# Mutational Analysis of a Nanobody Interface on Nitrite Reductase

The target was nitrite reductase from *Lampropedia cohaerens*, an enzyme that acts on nitrite; the sequence used may represent only one of its domains.

Target sequence: MHTVAPDPGTASAGWQPICPLAEIWLNTGVCALVQGRQIAIFHLPDGRLFAIDNYDPKSCANVLSRGILGDIAGEPVVASPIYKQHYQLRTGTCMEDEAITLRTYTVEVRDGVVWINV

The site considered here was built mainly from strands. Its centre was largely nonpolar, with Pro17, Ile18, Cys19 and Pro20 on one stretch and Val30, Cys31, Ala32, Leu33 and Val34 on another. Charged and polar groups surrounded it: Glu23, Gln38, Arg66, Arg110 and Asp111.

The binder was a nanobody, numbered sequentially along its chain.

Starting binder sequence: QVQLQESGGGLVQAGGSLRLSCAASGRTSSTFMMGWFRKAPGKEREFVAAITWNSGIIYYADSVKGRFAFSRDNAKNTVYLQMNSLKPEDTAVYYCVATLLRIQSGGQREFQPYWGQGTQVTVSS

Co-folded model of the target and the binder:
Amino acid sequence: MHTVAPDPGTASAGWQPICPLAEIWLNTGVCALVQGRQIAIFHLPDGRLFAIDNYDPKSCANVLSRGILGDIAGEPVVASPIYKQHYQLRTGTCMEDEAITLRTYTVEVRDGVVWINV
Amino acid sequence: QVQLQESGGGLVQAGGSLRLSCAASGRTSSTFMMGWFRKAPGKEREFVAAITWNSGIIYYADSVKGRFAFSRDNAKNTVYLQMNSLKPEDTAVYYCVATLLRIQSGGQREFQPYWGQGTQVTVSS
Repeated sequence: MHTVAPDPGTASAGWQPICPLAEIWLNTGVCALVQGRQIAIFHLPDGRLFAIDNYDPKSCANVLSRGILGDIAGEPVVASPIYKQHYQLRTGTCMEDEAITLRTYTVEVRDGVVWINV
Repeated sequence: QVQLQESGGGLVQAGGSLRLSCAASGRTSSTFMMGWFRKAPGKEREFVAAITWNSGIIYYADSVKGRFAFSRDNAKNTVYLQMNSLKPEDTAVYYCVATLLRIQSGGQREFQPYWGQGTQVTVSS
């Protein structure tokens, strides 16, 4: 299921808690399934967190959380593990094909827990 | 896949105690974390306490440390929150949350949170 309406009896749209920060090691990613969306969450070596859609339109697969983190010209990026194209983590834009832009999500840490705004 | 049933909320005077329970049912074998979040009127939901299931590590928000005690019963897939020395500021709807972890193809770690319906805790002054 790709899109799910908010559960009227539990969580609503907005901020969703995912996991403790300690579960997302530096220089790695995990994904979250929230309201039918798979969201990749990355913990950069400098401590910043970013979240983008986990779906890679180029490979038609939910794989971006397994991508390789990097920096191109001062912009944090993730390289797709399948075809190696680079998505800017701040904007979701594919650097090799600017017609492709992934949804990005705001990320916060509250009391050691990672939250994303969906 | 997972259903959560909270109980134990109610009205209590400041300084009193309540014990919340949350029973998980359904496909619980992938449970990574269970815990409690709360929502007070006019405020965003905030973390209260949780346990990472396999490691047994318990986390508390600073505002509840020393007053709330988290425990679990693995055989019943149930967690408990003993709330002592309650303050009016603890008034909120308390939600049980369970986060499942699945290992997807390629080793990808996927977290999926599930929420209970919530139970009202009201602390009168």

In the starting model, CDR3 supplied most of the contacts. Binder Arg109 formed a salt bridge with target Glu23, Phe111 lay against Ile18, Cys19 and Val30, and Glu110 hydrogen-bonded to Gln38. Phe32 in CDR1 and Tyr59 in CDR2 touched Glu23 and Pro20, respectively. Framework residues Phe37, Phe47 and Trp115 completed the interface.

Structures and outcomes alike were computed, not measured, and the predicted effects on binding may be mistaken. Each candidate was built on the running best and compared with it.

## 1. Arg102Lys + Glu110Pro

This candidate was predicted to bind far worse, so the starting design remained the running best. Both mutations were in CDR3. Lys102 kept the slight contact with target Leu33 that Arg102 had made. Pro110 still met Cys31 and Leu33 and added Ala32, but the hydrogen bond from Glu110 to Gln38 was gone. Proline's rigidity may have disturbed the loop, since neighbouring Gln108 and Arg109 also lost hydrogen bonds, although the pair was not separated.

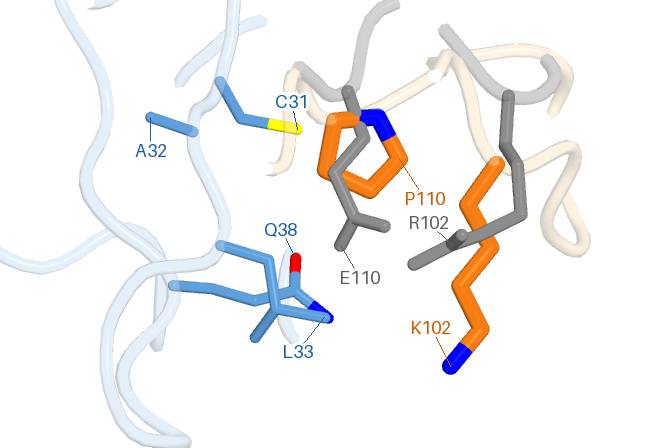
Arg102Lys and Glu110Pro near target Cys31, Ala32, Leu33 and Gln38, with old side chains in gray, new ones in orange and target residues in blue. Each close-up shows one of several predicted models, with close polar atoms joined by dashes; the text counts only contacts that most of the models share.

## 2. Arg109Asp + Glu110Asn + Pro113Ala

The modelled interface deteriorated greatly, and the running best was unchanged. Arg109 had paired with target Glu23, Glu110 with Gln38, and Pro113 had rested on Val34. None of the three replacements could be placed reliably. Asp109 would put a negative charge where a positive one had faced Glu23, a likely source of repulsion, but the shares of the other two mutations remained unknown.

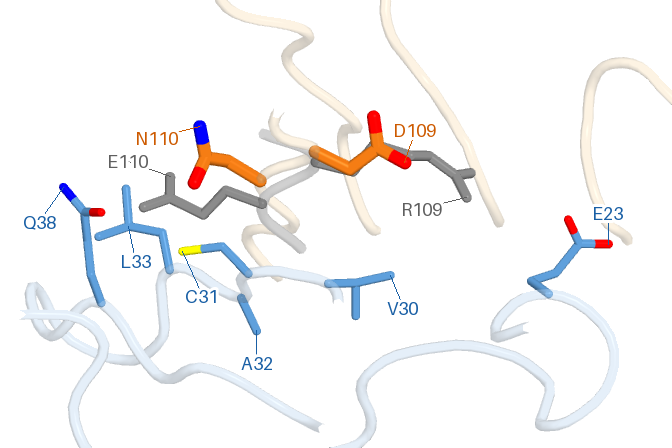
Arg109Asp and Glu110Asn near target Glu23, Val30, Cys31, Ala32, Leu33 and Gln38.

## 3. Arg102Ser + Gly106Ser + Phe111Gly

This candidate was expected to be a far weaker binder and was not carried forward. Arg102 and Gly106 had made only marginal contact with target Leu33 and Arg66. Phe111 had covered Ile18, Cys19 and Val30, and glycine has no side chain with which to do so. That loss was a plausible contributor, but the model gave no dependable placement for the new residues and the mutations were not tested apart.

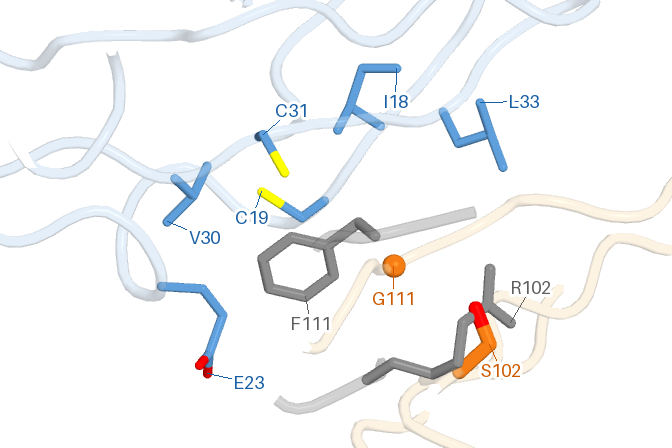
Phe111Gly and Arg102Ser laid onto the earlier design's pose, with target Ile18, Cys19, Glu23, Val30, Cys31 and Leu33.

## 4. Phe111Tyr

Predicted binding was essentially unchanged, and the running best was retained. Tyr111 reproduced the contacts of Phe111 with target Ile18, Cys19 and Val30, along with the backbone pairing to Cys31 and Leu33. The added hydroxyl found no new partner in this model, which may be why the substitution was neutral.

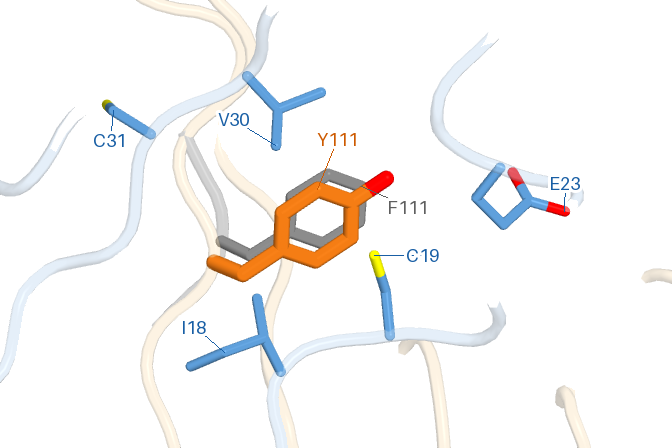
Phe111Tyr beside target Ile18, Cys19, Glu23, Val30 and Cys31.

## 5. Tyr59Gln

This candidate performed about as well in silico as the running best, which stayed in place. Tyr59, in CDR2, had rested on target Pro20. Gln59 made only light contact with Pro20, Asp111 and Gly112, and binder Arg109 lost its contact with Val30. The small predicted effect suggests that Tyr59 had contributed little in this setting.

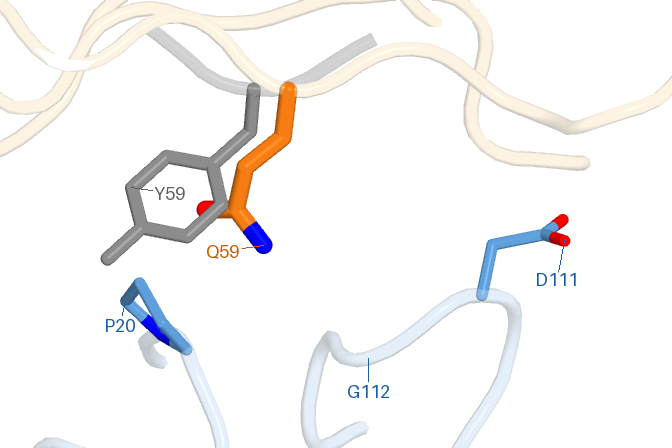
Tyr59Gln near target Pro20, Asp111 and Gly112.

## 6. Phe32Asn

The candidate was predicted to bind better and became the new running best. In CDR1, Phe32 had placed a nonpolar ring against the charged target residue Glu23. Asn32 kept that contact and added a hydrogen bond to Glu23, a better chemical match that probably helped. Elsewhere, Thr99 gained a hydrogen bond to the backbone of Ile18, while Gln108 lost one to the backbone of Asn62.

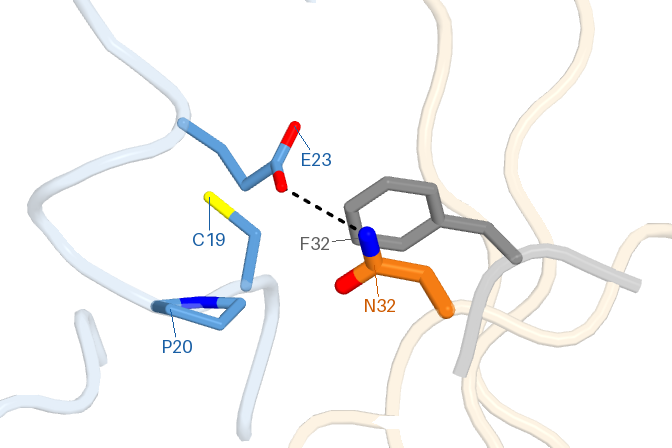
Phe32Asn near target Cys19, Pro20 and Glu23.

## 7. Tyr59Thr + Pro113Ile

This candidate underperformed in silico, so the Asn32 design was kept. In that design Tyr59 only grazed target Asp111 and Gly112; Thr59 sat more firmly against Asp111. At the far end of CDR3, Pro113 had contacted Val34, whereas Ile113 turned to Ile18. The exchange of one nonpolar contact for another did not clearly explain the decline, and either mutation could have been responsible.

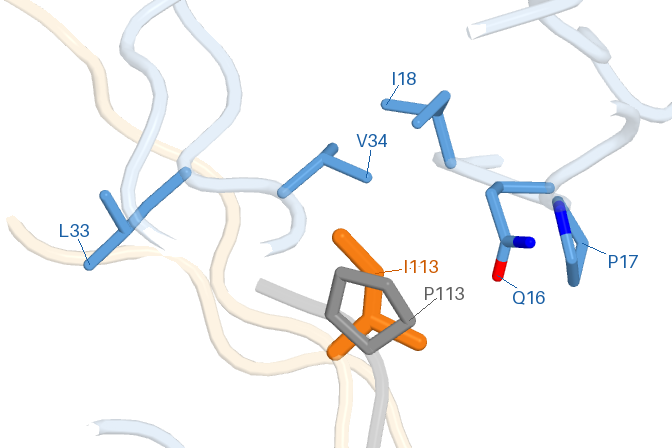
Pro113Ile near target Gln16, Pro17, Ile18, Leu33 and Val34.

## 8. Met33Arg + Arg109Ala

Predicted binding was far worse, and the running best stood. Met33, in CDR1, had touched target Val113; Arg109 had held Glu23 through a salt bridge. Alanine cannot form that salt bridge, and Arg33 would bring a charge to a nonpolar contact. Both changes were plausibly harmful, but the new side chains had no trustworthy placement and their effects could not be divided.

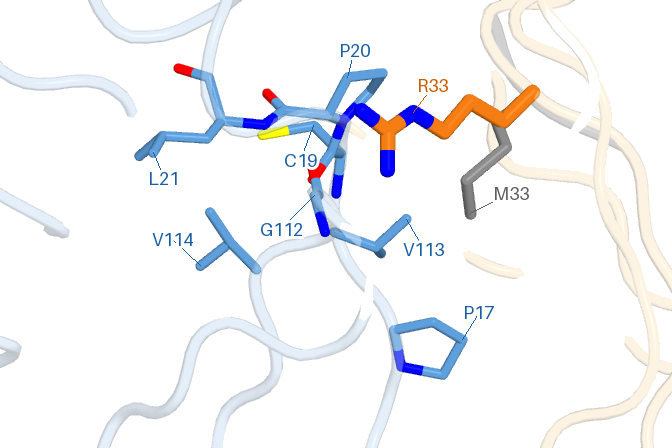
Met33Arg laid onto the earlier design's pose, with target Pro17, Cys19, Pro20, Leu21, Gly112, Val113 and Val114.

## 9. Gly106Asn + Gln112Tyr + Pro113Ile

The modelled interface deteriorated, and the candidate was set aside. Asn106 gained contact with target Arg66, and Tyr112 kept the contact of Gln112 with Leu33. Ile113 again exchanged Val34 for Ile18. Meanwhile, Asn32 lost its contact with Glu23, and Glu110 its hydrogen bond to Gln38. These scattered losses may have outweighed the gain at Arg66, but no single mutation could be blamed.

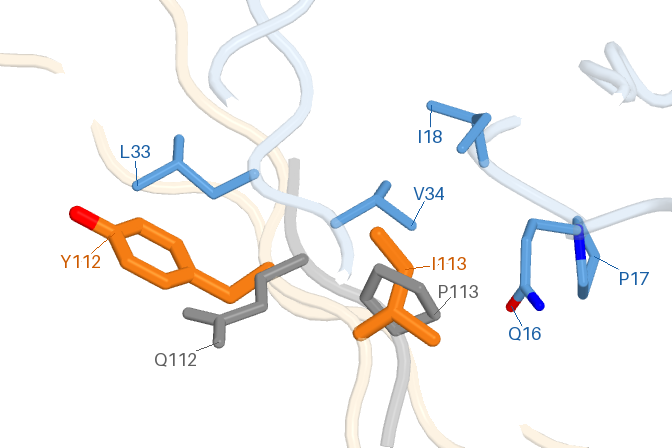
Gln112Tyr and Pro113Ile near target Gln16, Pro17, Ile18, Leu33 and Val34.

## 10. Arg109Asp

Tested alone, this mutation was expected to give a far weaker binder, and the running best was unchanged. Asp109 preserved the contact with target Val30 and the backbone hydrogen bond with Cys31. What disappeared was the salt bridge between Arg109 and Glu23, together with the side chain's hydrogen bond to the Glu23 backbone. Placing a negative charge near Glu23 probably accounts for much of the predicted loss.

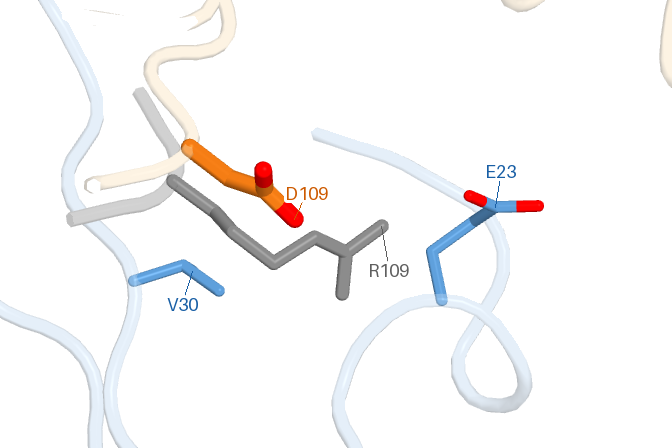
Arg109Asp near target Glu23 and Val30.

## 11. Glu110Tyr + Pro113His

This candidate fell far behind the running best in silico and was not adopted. Tyr110 still touched target Cys31 and Leu33 but lost the hydrogen bond to Gln38. His113 left Val34 and hydrogen-bonded to the backbones of Pro17 and Leu33. The whole binder also settled differently, and Asn32 moved from Glu23 to Cys19 and Pro20. The bulkier Tyr110 may have been hard to accommodate, though His113 could equally have caused the shift.

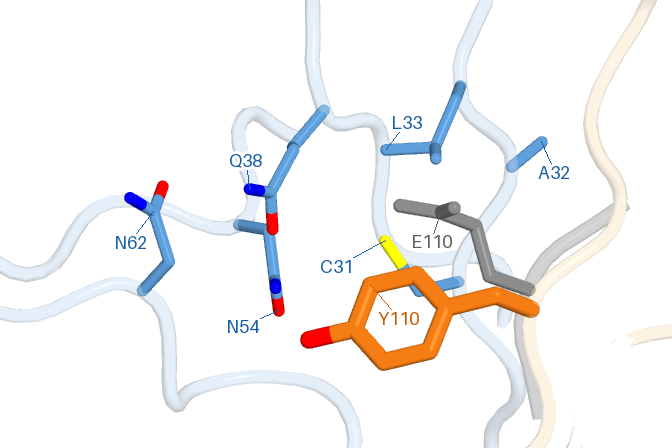
Glu110Tyr near target Cys31, Ala32, Leu33, Gln38, Asn54 and Asn62.

## 12. Pro113Leu

The single mutation was predicted to bind worse, so Pro113 was retained. Leu113 exchanged the contact with target Val34 for contacts with Pro17 and Ile18. Binder Arg45 gained a hydrogen bond to Gln16, but Trp115 lost its own to the same residue, and Met33 no longer touched Val113. Leucine is nonpolar too, so greasiness alone was evidently not enough here; proline's rigidity may have suited this turn of the chain better.

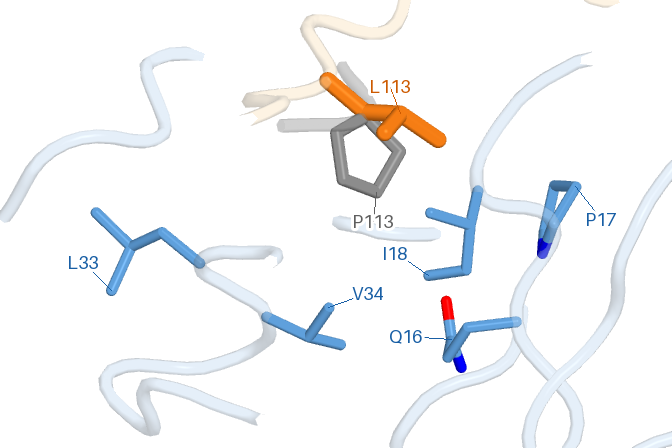
Pro113Leu near target Gln16, Pro17, Ile18, Leu33 and Val34.

## 13. Thr99Leu

Predicted binding worsened, and the running best was kept. Thr99, in CDR3, had hydrogen-bonded through its side chain to the backbone of target Ile18 while also touching that residue. Leu99 moved to Pro17, and its nonpolar side chain could not replace the hydrogen bond, which offers a reasonable explanation for the decline. Pro113 also lost contact with Val34.

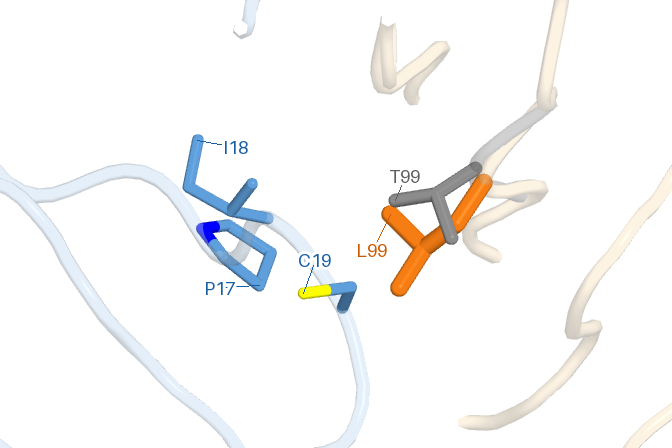
Thr99Leu near target Pro17, Ile18 and Cys19.

## 14. Thr52Val + Ser105Gly + Phe111Trp

This candidate was expected to be a weaker binder and was discarded. Val52 held the contact of Thr52 with target Pro20, Gly105 stayed just within reach of Arg66, and Trp111 matched every listed contact of Phe111. The visible losses lay elsewhere: Asn32 left Glu23, and Glu110 lost its hydrogen bond to Gln38. The contacts did not show which mutation was responsible.

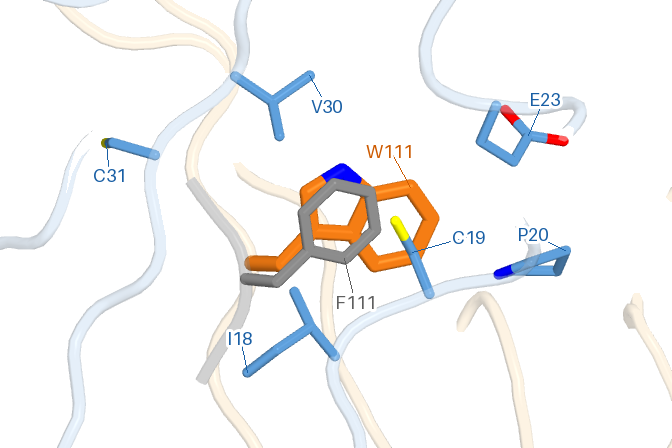
Phe111Trp near target Ile18, Cys19, Pro20, Glu23, Val30 and Cys31.

## 15. Gln112Phe

On its own, this mutation was predicted to weaken binding severely, and Gln112 was kept. Gln112 had lain against target Leu33, a contact that a nonpolar phenylalanine might have been expected to preserve. The model did not settle on a reliable arrangement for Phe112, however, so the contacts could not explain the size of the loss.

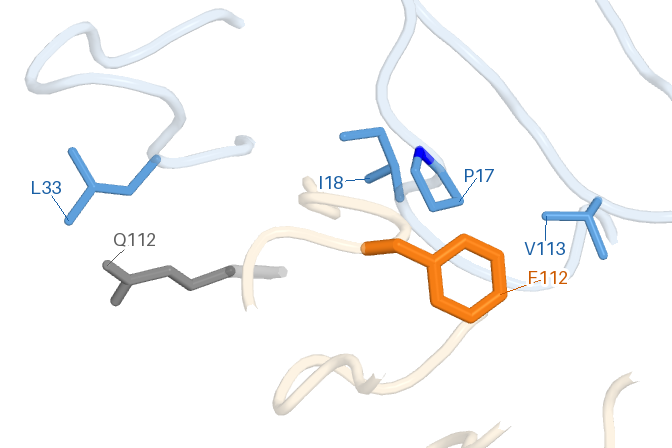
Gln112Phe laid onto the earlier design's pose, with target Pro17, Ile18, Leu33 and Val113.

## 16. Tyr59Phe + Glu110Leu

The modelled interface improved, and this candidate became the running best. Phe59 contacted target Pro20 and Val113, where Tyr59 had only skimmed Asp111 and Gly112. Leu110 gave up the hydrogen bond to Gln38 but touched Cys31, Ala32, Leu33 and Gln38. Greater nonpolar contact at both positions probably helped, although the two contributions were not separated.

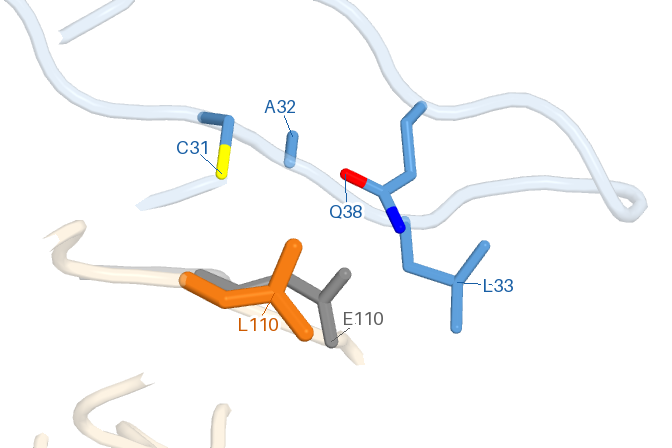
Glu110Leu near target Cys31, Ala32, Leu33 and Gln38.

## 17. Ile57Thr + Phe59Trp + Phe111Tyr

This candidate outperformed the running best in silico and replaced it. Residue 57, in CDR2, had no steady target contact before or after. Trp59 kept Pro20 and Val113 and added a hydrogen bond to the backbone of target Asp111. Tyr111 retained the contacts of Phe111 and now hydrogen-bonded to Glu23. The salt bridge between binder Glu44 and Arg110 was lost, but so was the closeness of like-charged Asp62 and Asp111. The new hydrogen bonds, made by rings that kept their nonpolar contacts, may explain the gain, though credit could not be assigned to one mutation.

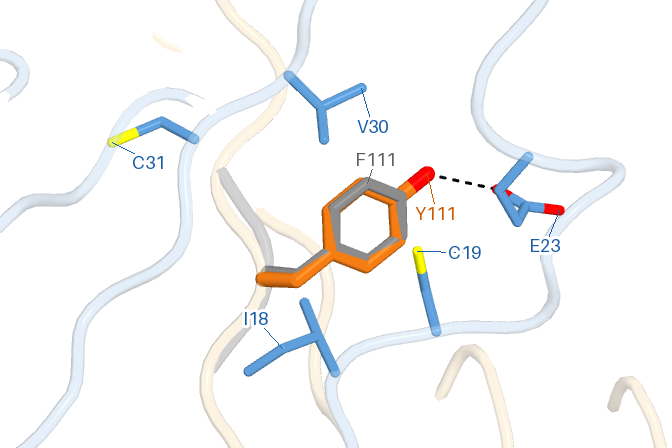
Phe111Tyr near target Ile18, Cys19, Glu23, Val30 and Cys31.

## The overall best design

The last candidate was the overall best and was predicted to bind far better than the starting design. It carried Phe32Asn, Ile57Thr, Tyr59Trp, Glu110Leu and Phe111Tyr.

Final binder sequence: QVQLQESGGGLVQAGGSLRLSCAASGRTSSTNMMGWFRKAPGKEREFVAAITWNSGTIWYADSVKGRFAFSRDNAKNTVYLQMNSLKPEDTAVYYCVATLLRIQSGGQRLYQPYWGQGTQVTVSS

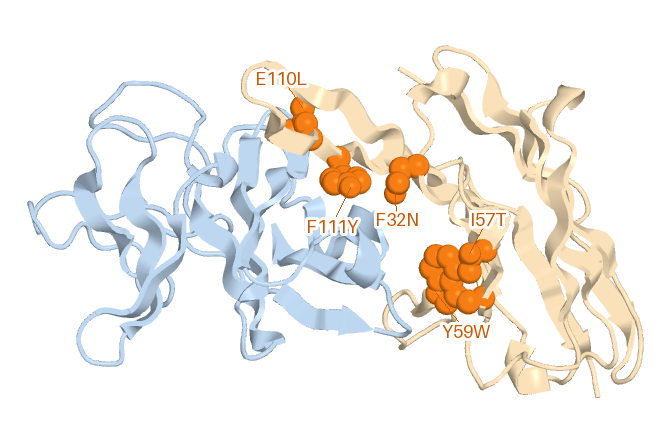
The whole final complex, with the target in pale blue, the binder in pale orange and the side chains that differ from the start as orange spheres.

## What this target wants from a binder

The predictions favour a CDR3 that lies along the nonpolar strands of the target and polar groups that answer Glu23 at their edge. Arg109 is the clearest anchor: it should stay positively charged, and aspartate should be avoided. At position 32, asparagine suits Glu23 better than phenylalanine does.

Position 111 favours an aromatic ring over Ile18, Cys19 and Val30. Tyrosine was neutral when tested alone and part of a later gain, when it also reached Glu23; tryptophan appeared only in a weaker combination. At position 110, leucine fits the patch formed by Cys31, Ala32 and Leu33, whereas proline, asparagine and tyrosine all occurred in much weaker combinations. Position 59 seems to favour a large aromatic residue near Pro20 and Val113, but phenylalanine and tryptophan were tested only alongside other mutations.

Some positions are best left alone. Thr99 should keep its hydrogen bond to the Ile18 backbone, Pro113 should not become leucine, and Gln112 should not become phenylalanine. Met33 is best kept nonpolar, a more tentative lesson because arginine was tried there only together with the loss of Arg109. Gln108, which contacts Cys31, Ser65 and Arg66 and hydrogen-bonds to Asn54 and Ser65, was never varied; keeping it is the cautious choice.